Student: The target is a flavodoxin-like domain-containing protein from Brachyspira, possibly just one domain of it: MVNKKFYPTDYRQCVNQAREEQRTDFLPELNVNVNNLSQYDTIIVAFPNWWGTYPQAVKKFLIDNRDISSKKIALLCTHAGSRLGRSVNDLKALYPNANILEGLAISGSSVRNSENDIRNWLKKIGLL

The starting binder is a nanobody, numbered sequentially along its chain: EVQLVESGGGLVQAGGSLRLSCVASGIITDEDNLAWYRQPPGNERDWVATIYEDTTHYADSVKGRFTVSRDNAKNTLYLQMNSLEPEDTATYYCWDYDRRIWGQGTLVTVSS

Here is the predicted structure of the unmutated complex.
Amino acid sequence: MVNKKFYPTDYRQCVNQAREEQRTDFLPELNVNVNNLSQYDTIIVAFPNWWGTYPQAVKKFLIDNRDISSKKIALLCTHAGSRLGRSVNDLKALYPNANILEGLAISGSSVRNSENDIRNWLKKIGLL
Amino acid sequence: EVQLVESGGGLVQAGGSLRLSCVASGIITDEDNLAWYRQPPGNERDWVATIYEDTTHYADSVKGRFTVSRDNAKNTLYLQMNSLEPEDTATYYCWDYDRRIWGQGTLVTVSS
Repeated sequence: MVNKKFYPTDYRQCVNQAREEQRTDFLPELNVNVNNLSQYDTIIVAFPNWWGTYPQAVKKFLIDNRDISSKKIALLCTHAGSRLGRSVNDLKALYPNANILEGLAISGSSVRNSENDIRNWLKKIGLL
Repeated sequence: EVQLVESGGGLVQAGGSLRLSCVASGIITDEDNLAWYRQPPGNERDWVATIYEDTTHYADSVKGRFTVSRDNAKNTLYLQMNSLEPEDTATYYCWDYDRRIWGQGTLVTVSS
């Protein structure tokens, strides 16, 4: 049985844990198993951009699911000013031949009012 | 409260170089996650480069031409910009991820 690192439920603790994981390049064990990715042509990877890129838990997901590199990938993040940051660049470094679609960055303060932006973005990348 | 002040912007011909500075009013260390962003006219701010501890990262559009560095003794972040192109025209901002503060920006105009 693989040991699993529990993510704290307190938002501030999650943000602080993500910073330390990034600083130490630590890849946490994931609590979930995503099955049957073969049935999808496009994967949207959604994450908070707290420290300039996707959290290390998202990196672990990407590494554990290498088949995702053969699919179309789109990044969707929430942020407090950093937009996507270096996340697209990090994904290209991880999977140099991946087909990375235009991403979307949503300000955390605007999430409730982002439906039209998300819909327009999905149309742009061919999912609507 | 810490403030960030950019300087070094100006008008430069394509192929030229500029060095931008971002001076912090407080102490910065290797543990601070610092970045340069730029906002081209009429566009959103885009990430340019990040420095955190000994590690640097660059957007593809600037890799090989721009270098980010830091001098902690002077509380200053630098962006050396070489082989400038007209599409590098933008207001350049420094960003501190830890303190979530922006500088006021410095305008770089690259003429063809």

How does it sit?

Tutor: Its CDR loops meet the target's helix residues R19, Q22 and R23 and loop residues W51 and G52. Its framework lies along the target's stretch from G81 to K92. Every structure here is computed, and each effect comes from comparing predicted interfaces, with nothing measured.

Student: Binder N33, in CDR1, hydrogen-bonds to target Q22 and the backbone of target W51. Suppose N33L were present. Would predicted binding be poorer?

Tutor: Yes, poorer, with no reliable pose. Leucine's side chain cannot make those hydrogen bonds, which may explain it.

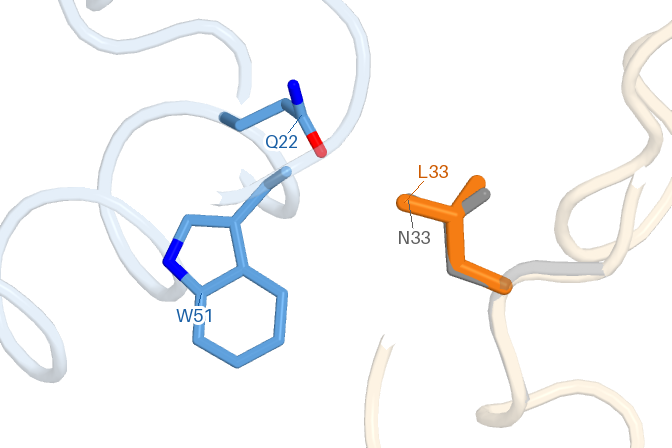
N33L overlaid on the earlier pose, with the old side chain gray, the new one orange, and target Q22 and W51 blue. The close-ups each come from a single predicted structure, whose polar contacts are dashed; the text follows the consensus of the predictions, so the two can differ.

Student: Binder Y52 in CDR2 rests against target R23. In CDR3, Y97 touches target W51, G52 and S82, and D98 forms a salt bridge with target R19. Does predicted binding rise after Y52T, Y97F and D98E together?

Tutor: No, it falls. The placement is uncertain, and no single change can be blamed.

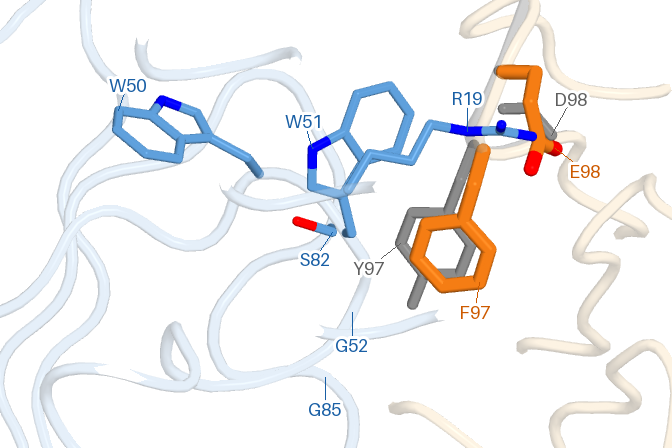
Y97F and D98E overlaid on the earlier pose, near target R19, W51, G52 and S82.

Student: Binder Y52 touches target R23, and R100 in CDR3 grazes target A80. Up, down or flat for Y52K with R100I?

Tutor: Predicted binding goes down. Without a dependable pose, the contacts offer no explanation.

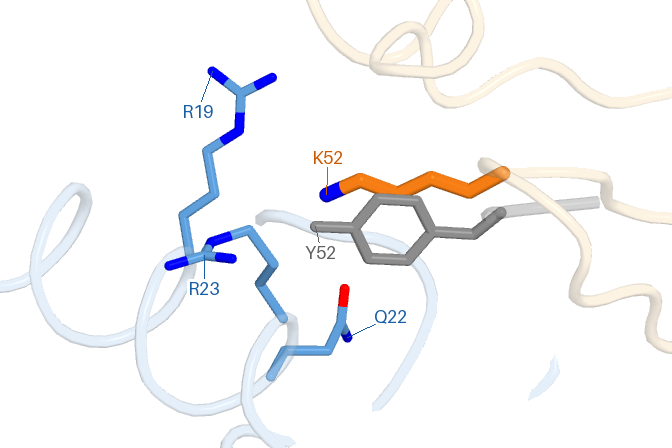
Y52K near target R19, Q22 and R23.

Student: Would Y52K alone, replacing that ring against target R23, bind any differently from the best design so far?

Tutor: Yes, more weakly in the prediction, again without a settled pose. Lysine suffices to do harm, perhaps because it lacks a flat group to lay against the target's arginine.

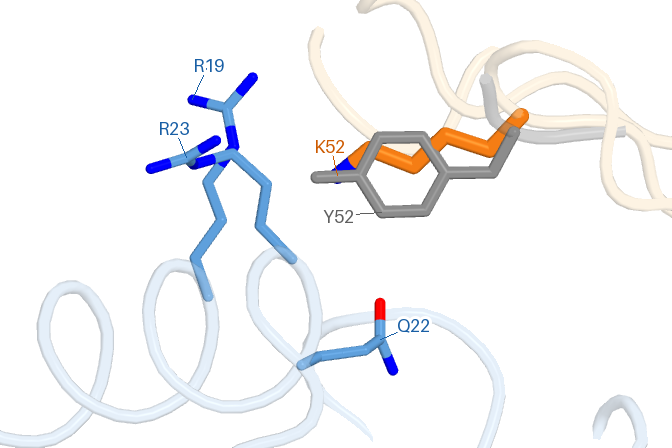
Y52K alone, near target R19, Q22 and R23.

Student: Suppose N33Y replaced the amide that bonds to target Q22 and W51. Would the binder be poorer?

Tutor: Yes, it is predicted to be poorer and cannot be placed reliably. Tyrosine can hydrogen-bond, but its ring may be too bulky here.

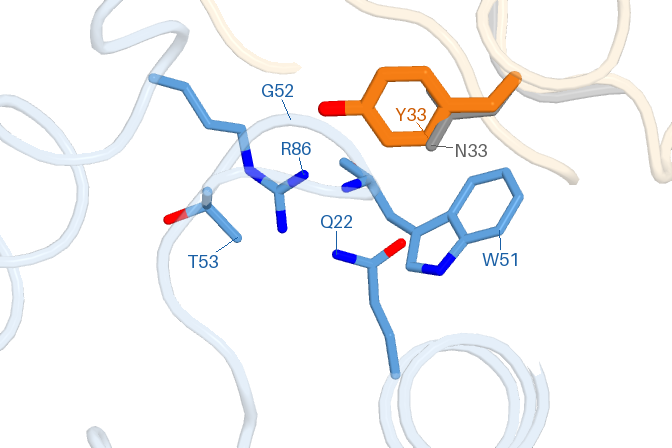
N33Y overlaid on the earlier pose, near target Q22, W51 and R86.

Student: Binder Y97 lies against target W51, G52 and S82. Does predicted binding rise after Y97I?

Tutor: No, it falls, and the pose is uncertain. A branched side chain may fit this loop surface badly.

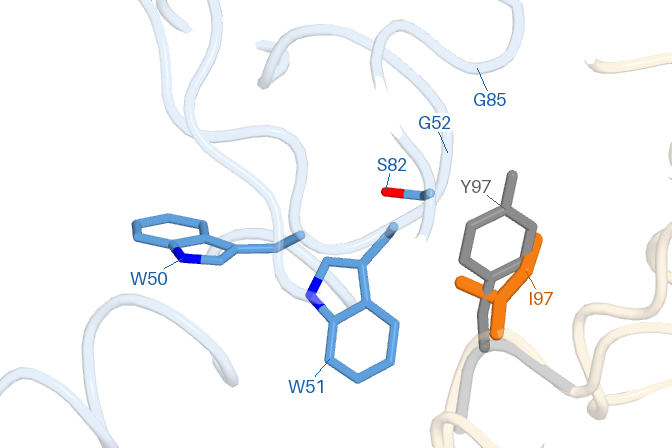
Y97I overlaid on the earlier pose, near target W51, G52 and S82.

Student: Binder Y58, in CDR2, hydrogen-bonds through its backbone to target N89. Up, down or flat for Y58R?

Tutor: Flat, as modelled. Arginine keeps that bond, which plausibly depends little on the side chain, though binder R45 loses its backbone bond to target R83. The starting design stays.

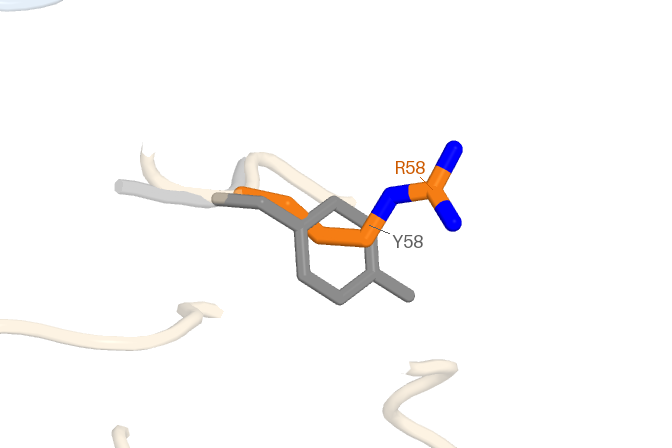
Y58R, with no target residue close enough to be drawn.

Student: Would Y97L, replacing the ring against target W51, G52 and S82, make any difference?

Tutor: Yes, predicted binding is weaker, with no trustworthy pose. Leucine is branched too, so being hydrophobic is apparently not enough.

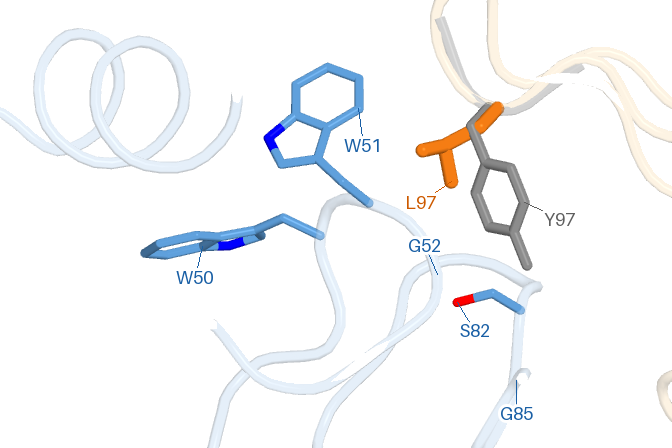
Y97L overlaid on the earlier pose, near target W51, G52 and S82.

Student: Suppose N33Q lengthened the side chain that bonds to target Q22 and W51. Would the binder be poorer?

Tutor: No, it is predicted to be better. Both hydrogen bonds remain, and the longer amide may reach them more comfortably. N33Q is carried forward.

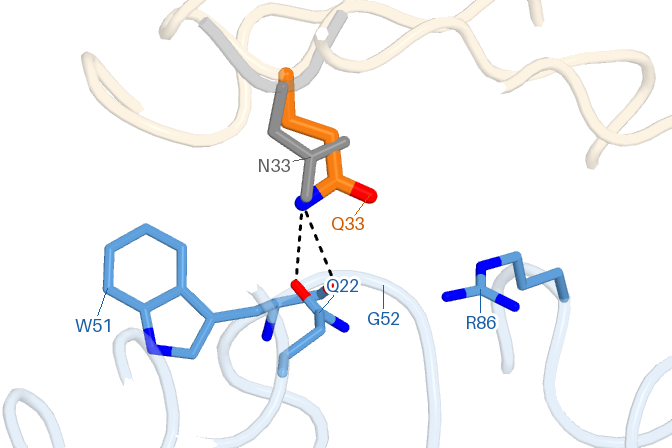
N33Q near target Q22, W51 and R86.

Student: Binder Y52 still leans on target R23. Does predicted binding rise after Y52R?

Tutor: No, it stays flat, so tyrosine remains. Arginine keeps that contact and bonds to target Q22, while binder D98 gains contact with target W51. However, binder Q33 loses its bond to Q22, and the new positive charge sits near target R19. These effects may cancel. Arginine's flat tip may be why it is tolerated where lysine is not.

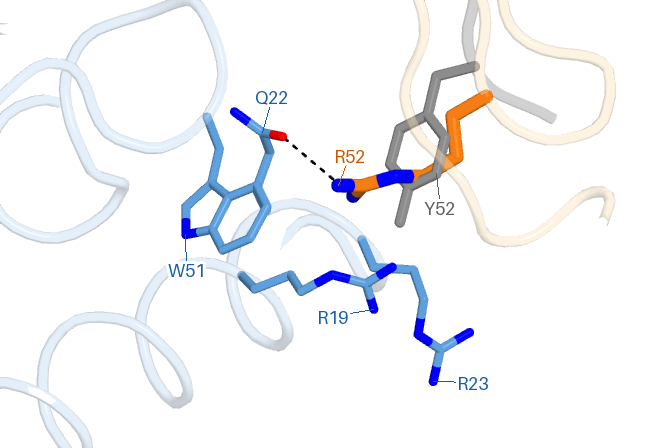
Y52R near target R19, Q22, R23 and W51.

Student: Up, down or flat for Y97M, in place of the ring touching target W51, G52 and S82?

Tutor: Predicted binding goes up, and Y97M is kept. Methionine still touches target W51 and G52, while binder W95 gains a hydrogen bond to target S82 and binder Q33 loses its bond to W51. An unbranched, flexible chain probably adapts where leucine and isoleucine cannot.

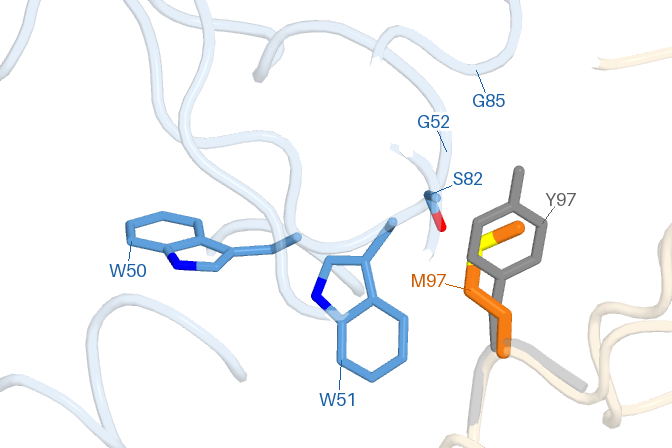
Y97M near target W51, G52 and S82.

Student: Binder Y58 bonds to target N89, M97 touches target W51 and G52, and D98 pairs with target R19. Would Y58L, M97L and D98T together bind differently?

Tutor: Yes, far more weakly in the prediction, with no reliable pose. Leucine at 97 has fared badly before, and threonine cannot form the salt bridge, but their shares cannot be separated.

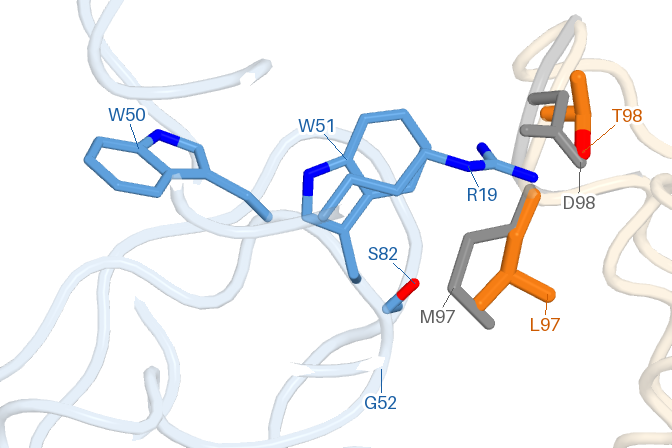
M97L and D98T overlaid on the earlier pose, near target R19, W51 and G52.

Student: Binder Q33 hydrogen-bonds to target Q22. Suppose Q33F were present. Would the binder be poorer?

Tutor: Yes, it is predicted to be far poorer, and its placement is uncertain. Phenylalanine adds bulk and removes the polar group, probably a bad match on both counts.

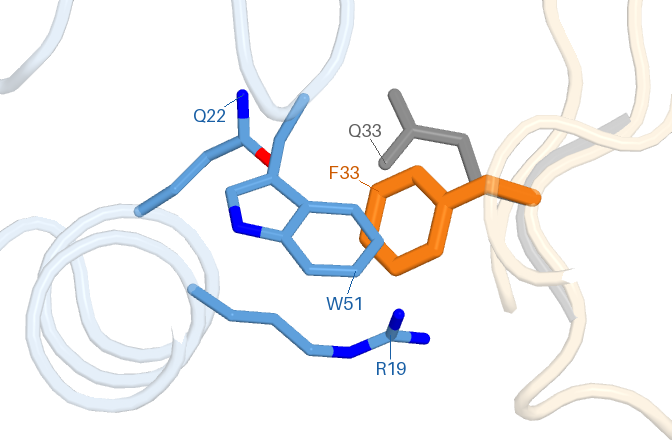
Q33F overlaid on the earlier pose, near target R19, Q22 and W51.

Student: Binder D98 forms a salt bridge with target R19. Does predicted binding rise after D98E alone?

Tutor: No, it stays flat. Glutamate preserves the bridge and touches target W51, suggesting that either acid serves. Aspartate stays.

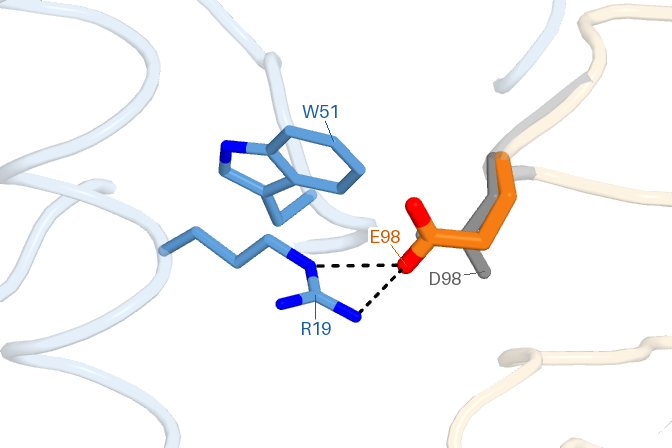
D98E near target R19 and W51.

Student: Binder E31, in CDR1, bonds through its backbone to target R19. Up, down or flat for E31Q?

Tutor: Flat, in the prediction. The backbone bond survives, so this charge seems dispensable. The change is not kept.

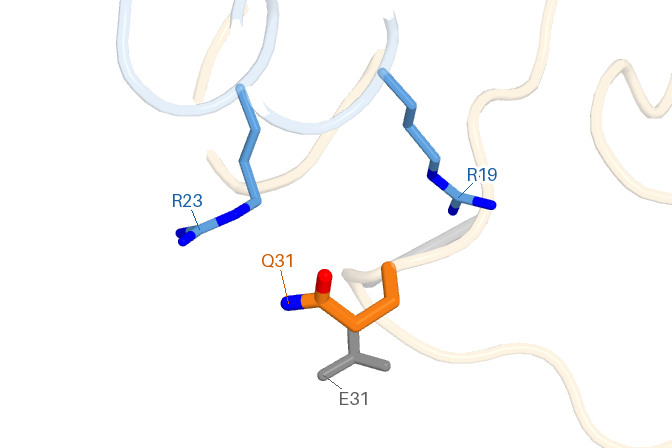
E31Q near target R19 and R23.

Student: Binder R100 now rests against target A80. Would R100G bind differently from the best design so far?

Tutor: Yes, predicted binding is weaker. Glycine makes no lasting contact, and binder W95 loses its hold on target G81 and S82, although binder Q33 regains its bond to target W51. A side chain at 100 may help support this part of CDR3.

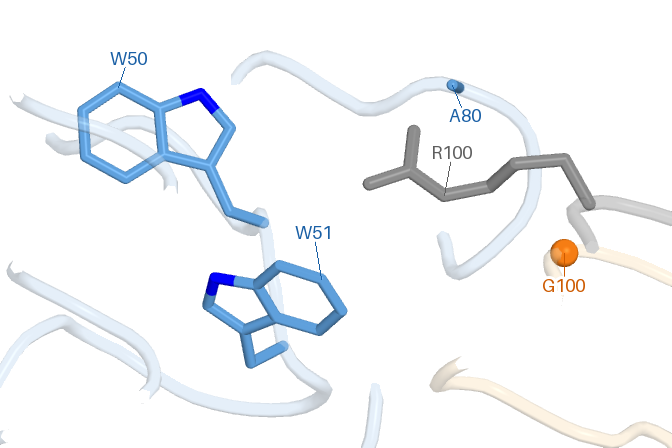
R100G near target W50, W51 and A80.

Student: Binder Q33 bonds to target Q22, Y52 touches target R23, and M97 touches target W51 and G52. Suppose Q33D, Y52G and M97Y were present. Would the binder be poorer?

Tutor: Yes, as modelled. Aspartate forms salt bridges with target R19 and R23, binder E31's backbone bonds to R23, and tyrosine reaches target S82 again. But glycine has no stable contact, and binder W95 loses its bond to S82. The new bridges apparently do not make up for the losses.

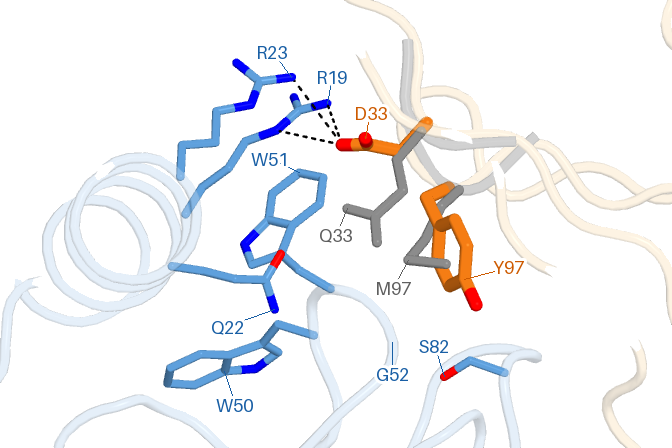
M97Y and Q33D near target R19, Q22, R23, W51 and S82.

Student: Binder Y52 lies against target R23, while T55, also in CDR2, has no lasting contact. Does predicted binding rise after Y52R with T55K?

Tutor: Yes, it rises, and both are kept. Arginine holds the R23 contact, lysine forms a salt bridge with target D25, and binder Q33 regains its bond to target W51. Since Y52R alone was neutral, the new bridge is a plausible cause, but that comparison predates Y97M and T55K is not tested alone.

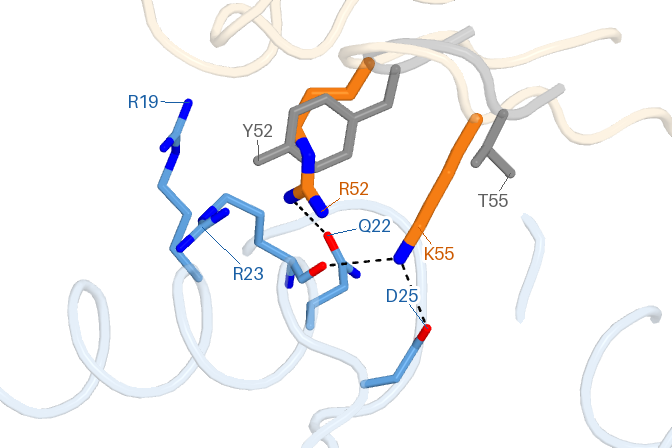
Y52R and T55K near target R19, Q22, R23 and D25.

Student: In CDR2, binder E53 grazes target R23, and H57 touches and hydrogen-bonds to target R86. Binder R100 rests on target A80. Up, down or flat for E53D, H57W and R100L?

Tutor: Predicted binding goes up, and all are kept. Aspartate still only brushes R23, tryptophan lies against R86 without the hydrogen bond, and leucine keeps the A80 contact. Binder R52 also comes near the like-charged target R86. A broad ring against arginine and a nonpolar chain against alanine make chemical sense, but no change can be credited alone.

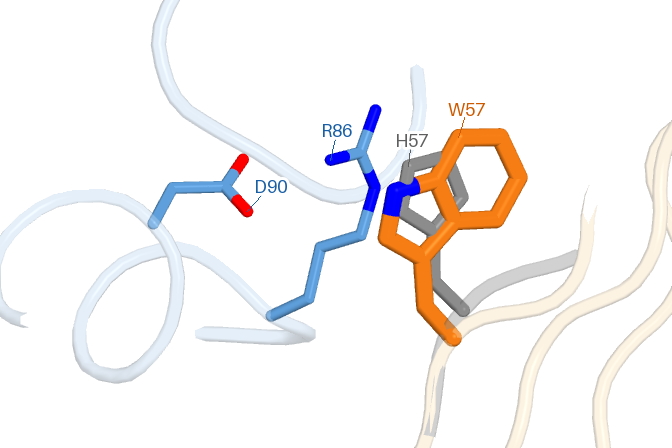
H57W near target R86 and D90.

Student: Which design is best overall?

Tutor: This last one, carrying N33Q, Y52R, E53D, T55K, H57W, Y97M and R100L. It is predicted to bind far better than the start, with moderate confidence in its interface: EVQLVESGGGLVQAGGSLRLSCVASGIITDEDQLAWYRQPPGNERDWVATIRDDKTWYADSVKGRFTVSRDNAKNTLYLQMNSLEPEDTATYYCWDMDRLIWGQGTLVTVSS

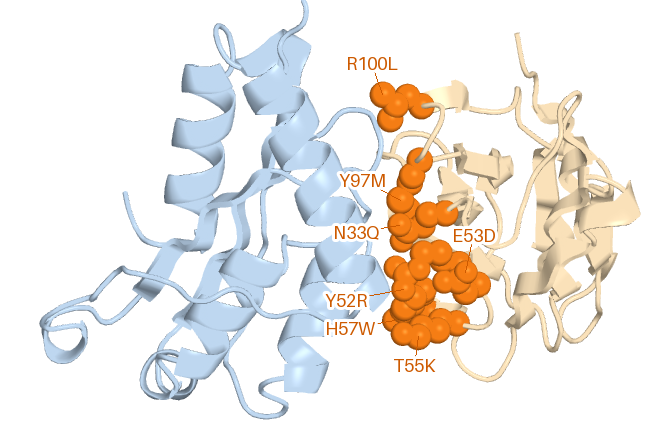
The final complex, with the target pale blue, the binder pale orange and side chains that differ from the start as orange spheres.

Student: What does this target want from a binder?

Tutor: The predictions favor glutamine at binder position 33, bonding to target Q22 and W51, flexible methionine at 97 against target W51 and G52, and an acid at 98 facing target R19. Position 52 accepts tyrosine or arginine. Lysine at 55, tryptophan at 57 and leucine at 100 have support only in combinations, and the lysine's bridge to target D25 is not among the final design's main contacts.

Binder Y37, E44, R45, W47, D60, W95 and W102 hold the target's stretch from A80 to K92, though none is varied here. Binder positions 31 and 58 bond through their backbones and tolerate the single changes tried.

The predictions argue against leucine or aromatic rings at 33, branched side chains at 97, lysine at 52 and glycine at 100.